# Design review: a minibinder for UPF0215 protein DRN18_00750

The target is UPF0215 protein DRN18_00750 from Candidatus Thermoplasmatota, possibly a single domain of it. Its site combines an aspartate cluster, an aromatic loop and a largely hydrophobic patch, which a 63-residue binder meets with a loop and its second helix.

Target sequence: MKKQIRILGVDDGPFHFGQKKTIVIGVVMRGNGYLEGVMKREIEIDGRNSTDVLLDMIRKTRHRDQIRVVMLDGIALGGFNVVDIERLYSEGKIPVITITREKPDFELILKTLKIKFPDWEERWSMIKNNKIFEVETSHKPIYVSCKGISLEEAKEIIRVSTIRGVIPEPIRVAHIIASGIVRGESHGKA

Starting binder: RRRYRRRLIRYRSFKSSRGLIIHLLLYLIFKLEEALENGVENPEEVQKALDTVEEALEEVLDQ

Structure prediction before any mutation:
Amino acid sequence: MKKQIRILGVDDGPFHFGQKKTIVIGVVMRGNGYLEGVMKREIEIDGRNSTDVLLDMIRKTRHRDQIRVVMLDGIALGGFNVVDIERLYSEGKIPVITITREKPDFELILKTLKIKFPDWEERWSMIKNNKIFEVETSHKPIYVSCKGISLEEAKEIIRVSTIRGVIPEPIRVAHIIASGIVRGESHGKA
Amino acid sequence: RRRYRRRLIRYRSFKSSRGLIIHLLLYLIFKLEEALENGVENPEEVQKALDTVEEALEEVLDQ
Repeated sequence: MKKQIRILGVDDGPFHFGQKKTIVIGVVMRGNGYLEGVMKREIEIDGRNSTDVLLDMIRKTRHRDQIRVVMLDGIALGGFNVVDIERLYSEGKIPVITITREKPDFELILKTLKIKFPDWEERWSMIKNNKIFEVETSHKPIYVSCKGISLEEAKEIIRVSTIRGVIPEPIRVAHIIASGIVRGESHGKA
Repeated sequence: RRRYRRRLIRYRSFKSSRGLIIHLLLYLIFKLEEALENGVENPEEVQKALDTVEEALEEVLDQ
């Protein structure tokens, strides 16, 4: 795997309870080091537009022909504005990797969706078939899903793009920028 | 006692169970408060539920 592949890393910003919109930050990086660009969009908190917003970001960026993979910090932005990663891959034409520090609790997620959202079935349909793989690191394991790319290749991309801890730099940098914009100074872990 | 009202949050619903639980508890508090303001048949029962959810949230936040 070439260390210079370009990765689009995505994360959302923090928000107050009851807030209607938050930001989404996308960063384009070469592997583990060189930040080439930063993009900002807005999404509706608990809305349904995250997939379309990410597709628009991918299609309009000057880097669109160079990005080899999209990395997400889980499959939801802005609370329960679920990203349909199958659609993101098929329409965006770029493989998708999702990464979390904890194993998603699908049972609790489903219960929460049913309690909060009349449209819970549509949101759940974007989640229920995602295969989550536990991936070993030098620290705690991480939890990975993939579309359009093998787990073996995804592991290599994660390895070459991770400097410290368990989270790849494109996700970590997107998180830092989003937090910094909203809070004035970033803190907390991705 | 109501520190959660000042808190910026990120729903870490697919990232951590704690974040998901915090969000759900905040949502329930909001709905129960809304019900009391709009008038319900059993306001004492709703208030007891609200107190319970608020206690649960404070316990989670203290972890």

All structures and binding outcomes here are computational predictions, not measurements. Each mutant is compared with its parent, the best design so far.

## The helix at the hydrophobic patch

The L20W mutant is predicted to be a weaker binder than its parent. Binder Leu20 sits among target Phe80, Leu108, Ile109 and Thr112. With tryptophan, no reliable pose emerges, suggesting that the indole is too bulky.

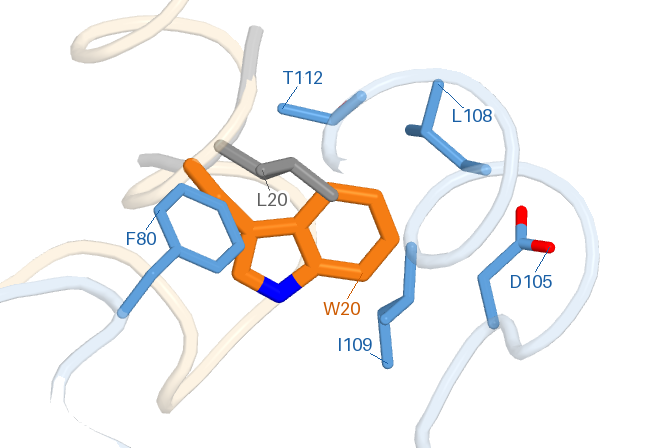
L20W, with the old side chain gray, the new one orange, and target residues including Phe80, Leu108 and Thr112 blue. Dashes in these pictures mark polar contacts in a single prediction; some don't hold up in repeat predictions, and the text doesn't count them.

Relative to the parent, L20I seems to favor the modelled complex and is carried forward. Isoleucine keeps target Phe80, Leu108 and Thr112, while binder Lys15 gains a hydrogen bond to the backbone of target Ala76. The different branching may seat the neighboring loop better.

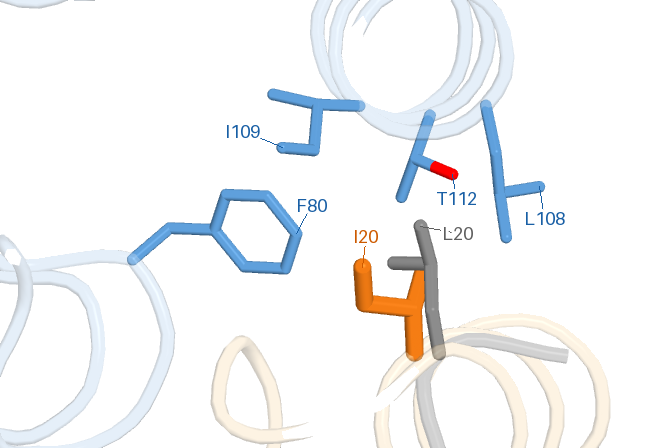
L20I among target Phe80, Leu108, Ile109 and Thr112.

## The binding loop and the helix face

Predicted binding deteriorates sharply after S13Q, F14L and Y27L. Binder Gln13 reaches target Phe80, but Leu14 loses target Ile75 and Ile127, and Leu27 only grazes target Ile115 and Lys116. Removing both rings may underfill the interface, though no substitution is isolated.

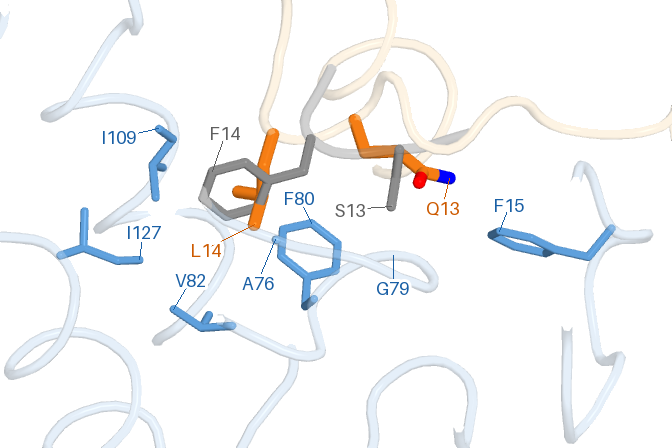
F14L and S13Q near target Ala76, Phe80, Ile109 and Ile127.

For Y11V, R12F and L24M, the computed effect on binding is strongly unfavorable. Binder position 11 loses its backbone hydrogen bond with target Phe15, position 12 its hydrogen bonds to target Asp12 and His175, and position 24 its contact with target Ile115. The pose shifts, perhaps because the loop loses its polar anchoring.

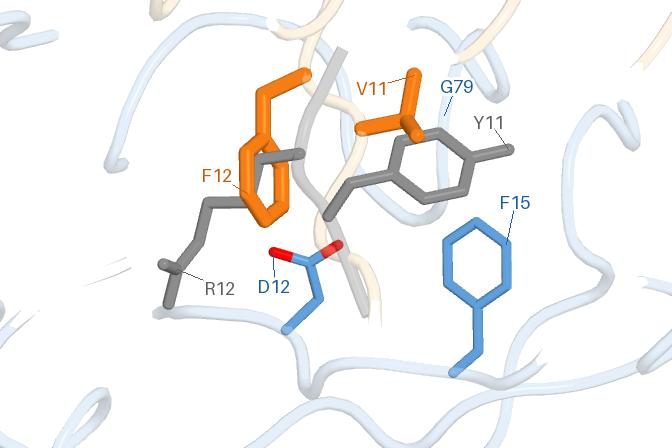
R12F and Y11V near target Asp12, Phe15 and Gly79, with the old binder laid onto the new pose.

Incorporating K15V, L24T and F30W is expected to reduce affinity greatly. The parent's Lys15 forms salt bridges with target Asp11 and Asp12, which valine cannot do. That is a plausible cause, but the mutant cannot be placed reliably, and the helix substitutions may contribute.

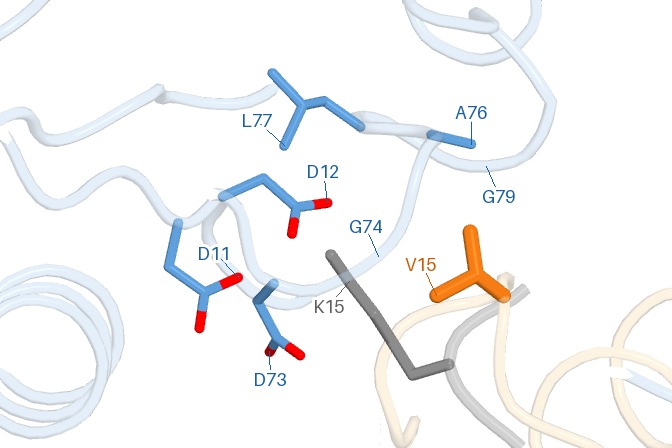
K15V near target Asp11, Asp12 and Asp73, with the mutant laid onto the parent's pose.

Set against the parent, L26A gives a weaker predicted binder. Alanine still touches target Phe17, but the pose moves and binder Tyr11 loses its backbone pairing with target Phe15. Leucine's bulk may hold the binder in register.

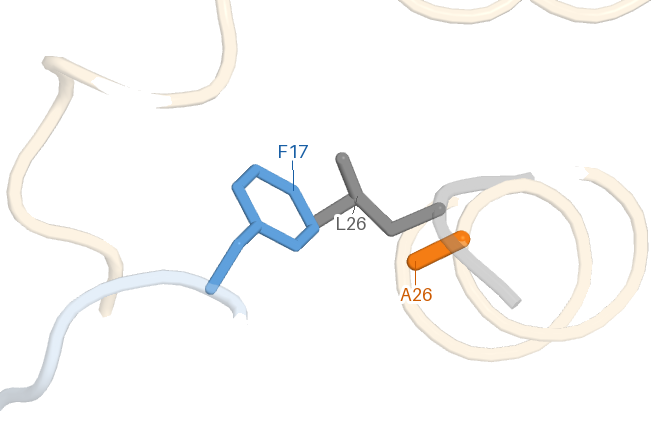
L26A beside target Phe17.

Together, R10L, K15G and H23R seem to disfavor the modelled complex heavily. Binder Leu10 finds target His16 and Arg183, but Gly15 gives up lysine's salt bridges and hydrogen bonds. Binder Arg23 pairs with target Asp46 while bringing positive charge near target Lys116. Lost anchoring and repulsion could both matter.

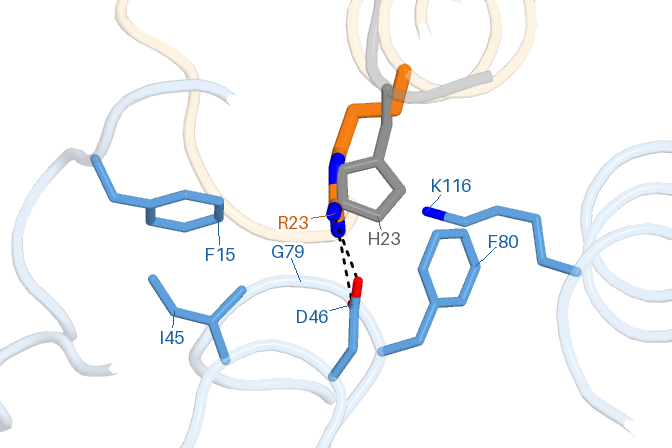
H23R near target Phe15, Asp46 and Lys116.

Computed binding worsens after R12M, I20V and L26A. Binder Met12 makes no lasting contact where arginine formed hydrogen bonds, Val20 loses target Phe80, and the pose shifts. L26A alone also shifts the pose and fares worse, so any cost of the other two is uncertain.

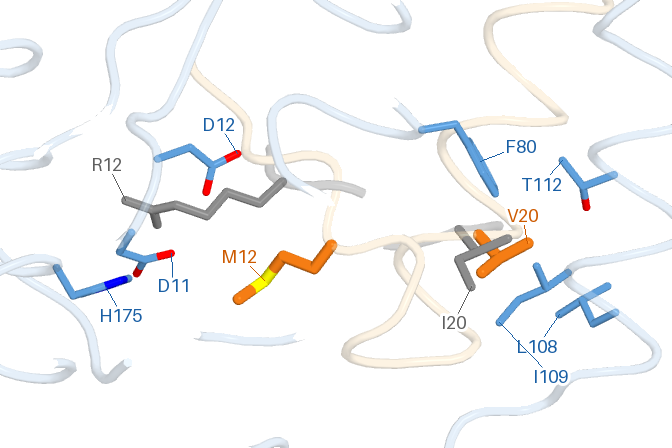
R12M and I20V with target Asp12, His175, Phe80 and Leu108.

## The polar contacts and the aromatic loop

For H23S, the predicted effect on binding is favorable, and this mutant becomes the parent. Serine keeps the hydrogen bond to target Lys116 but drops histidine's contacts with target Phe15, Asp46 and Phe80. Binder Arg12 gains salt bridges to target Asp11 and Asp73, so the smaller side chain may let the loop settle into the aspartate cluster.

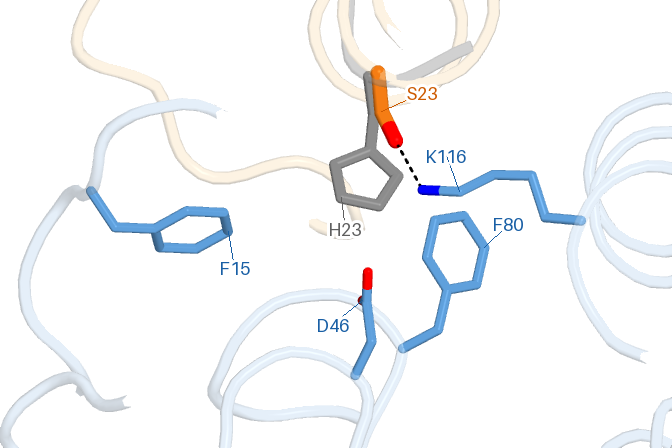
H23S with target Phe15, Asp46, Phe80 and Lys116.

Incorporating R6L is expected to leave affinity about the same, and the parent stays. Leucine in the binder's first helix reaches target Phe17, where arginine had no stable partner, but this contact apparently adds little.

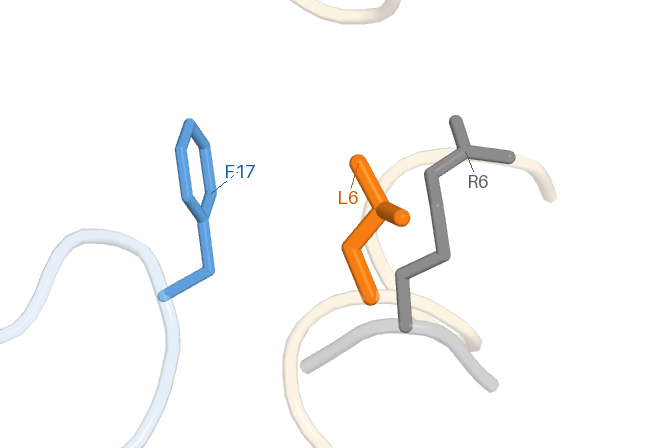
R6L beside target Phe17.

The mutant with R10A, K15N and L26N is predicted to be a much weaker binder. It has no dependable pose to inspect. Binder Arg10 only skims the target in the parent, so the likelier losses are Lys15's charge at the aspartates and Leu26's hydrophobic cover of target Phe17.

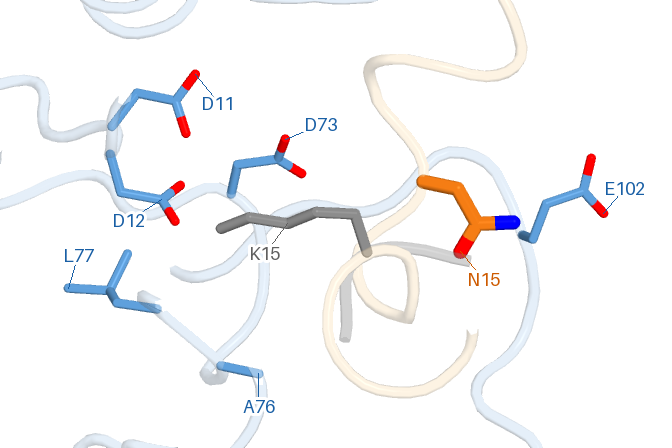
K15N near target Asp11, Asp12 and Asp73.

Relative to the parent, R6L, R10E and F14M seem to favor complex formation in the prediction, and all are kept. Binder Leu6 meets target Phe17, and Glu10 forms a salt bridge with target Arg183, replacing a like charge. Binder Met14 retains phenylalanine's contacts except target Ile127. Since R6L alone is neutral, the other two probably explain the gain, but they cannot be separated.

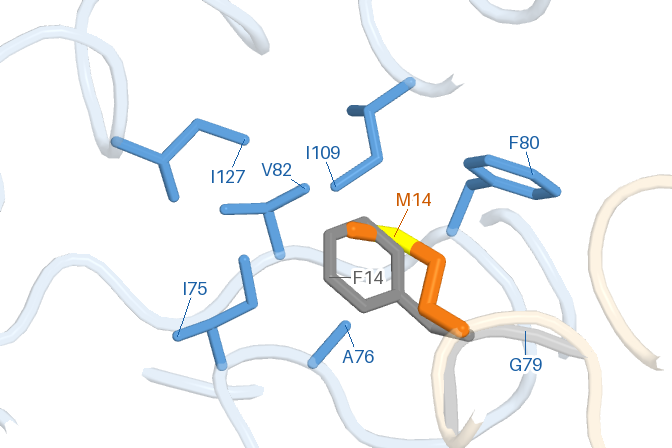
F14M among target Ile75, Ala76, Phe80, Ile109 and Ile127.

Predicted binding improves after R7K, L8P and I21L, which are carried forward. Their own contacts do not explain it: binder positions 7 and 8 still only brush the aromatic loop, and position 21 stays on target Leu108. Proline may stiffen the binder's loop, where Glu10 and Arg12 gain packing.

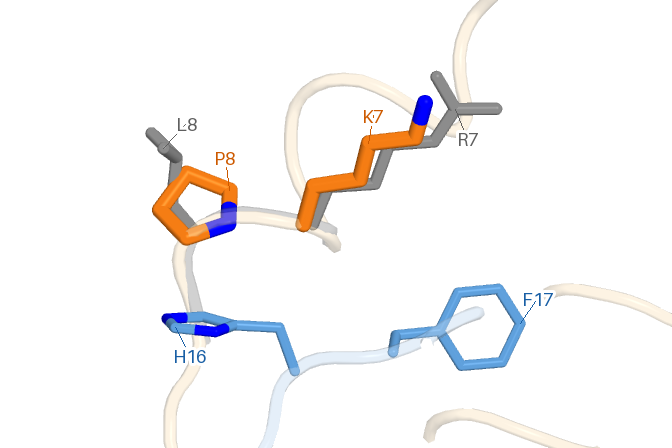
R7K and L8P beside target His16 and Phe17.

For S16T, L26A and F30E, the modelled effect on binding is unfavorable. Binder Thr16 settles against target Glu102, and positions 26 and 30 both still touch target Phe17. A methyl group and a carboxylate probably cover that ring less well than leucine and phenylalanine.

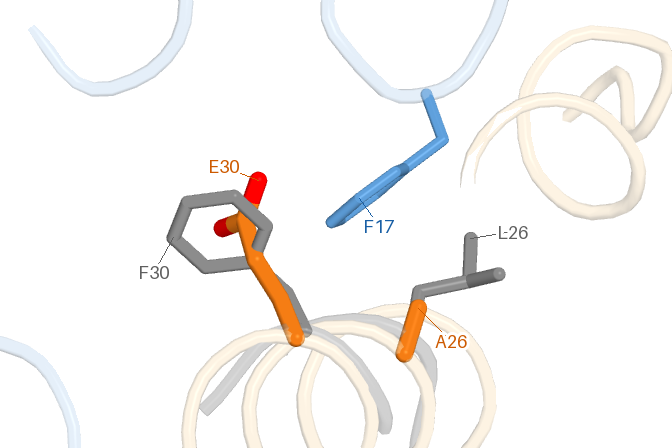
L26A and F30E around target Phe17.

Incorporating R3Y, M14R and F30K is expected to lower affinity steeply. Binder position 3 remains without a steady partner. Binder Arg14 stays by target Ala76 and Phe80 but loses Ile109, while binder Lys30 lies against target Phe17. Placing charges on these nonpolar surfaces is the likely cost.

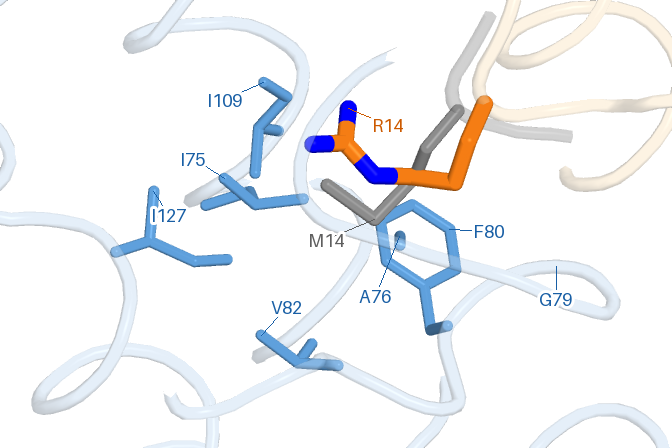
M14R near target Ala76, Gly79, Phe80 and Ile109.

## The whole interface

The best design carries R6L, R7K, L8P, R10E, F14M, L20I, I21L and H23S. It is predicted to bind far better than the start, with a confidently modelled interface.

Final binder: RRRYRLKPIEYRSMKSSRGILISLLLYLIFKLEEALENGVENPEEVQKALDTVEEALEEVLDQ

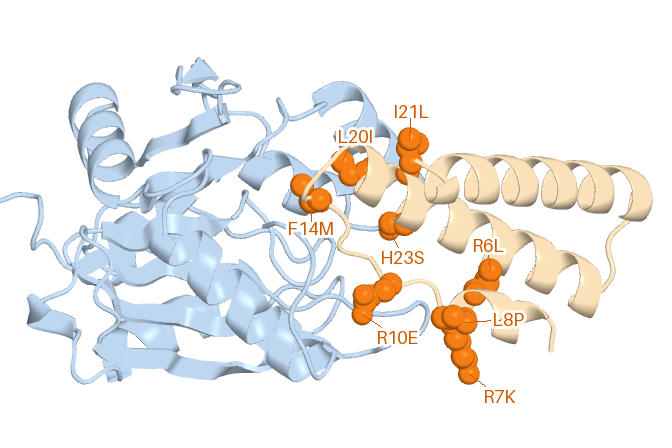
The final complex, with the target pale blue, the binder pale orange and side chains that differ from the start as orange spheres.

The predictions favor a binder loop that presents basic side chains, Arg12 and Lys15, to target Asp11, Asp12 and Asp73. Every mutant replacing either fares worse, although always alongside other substitutions. Nearby, the favored design pairs binder Tyr11's backbone with target Phe15 and places acidic Glu10 opposite target Arg183.

The hydrophobic patch appears to suit methionine or phenylalanine at binder position 14 and isoleucine at 20, with binder Leu24 and Tyr27 covering target Ile115. Target Phe17 seems to need substantial nonpolar partners at binder positions 26 and 30, while a small polar serine at 23 suits target Lys116. The predictions argue against tryptophan at binder position 20, alanine at 26 and, less directly, charge at 14 or 30.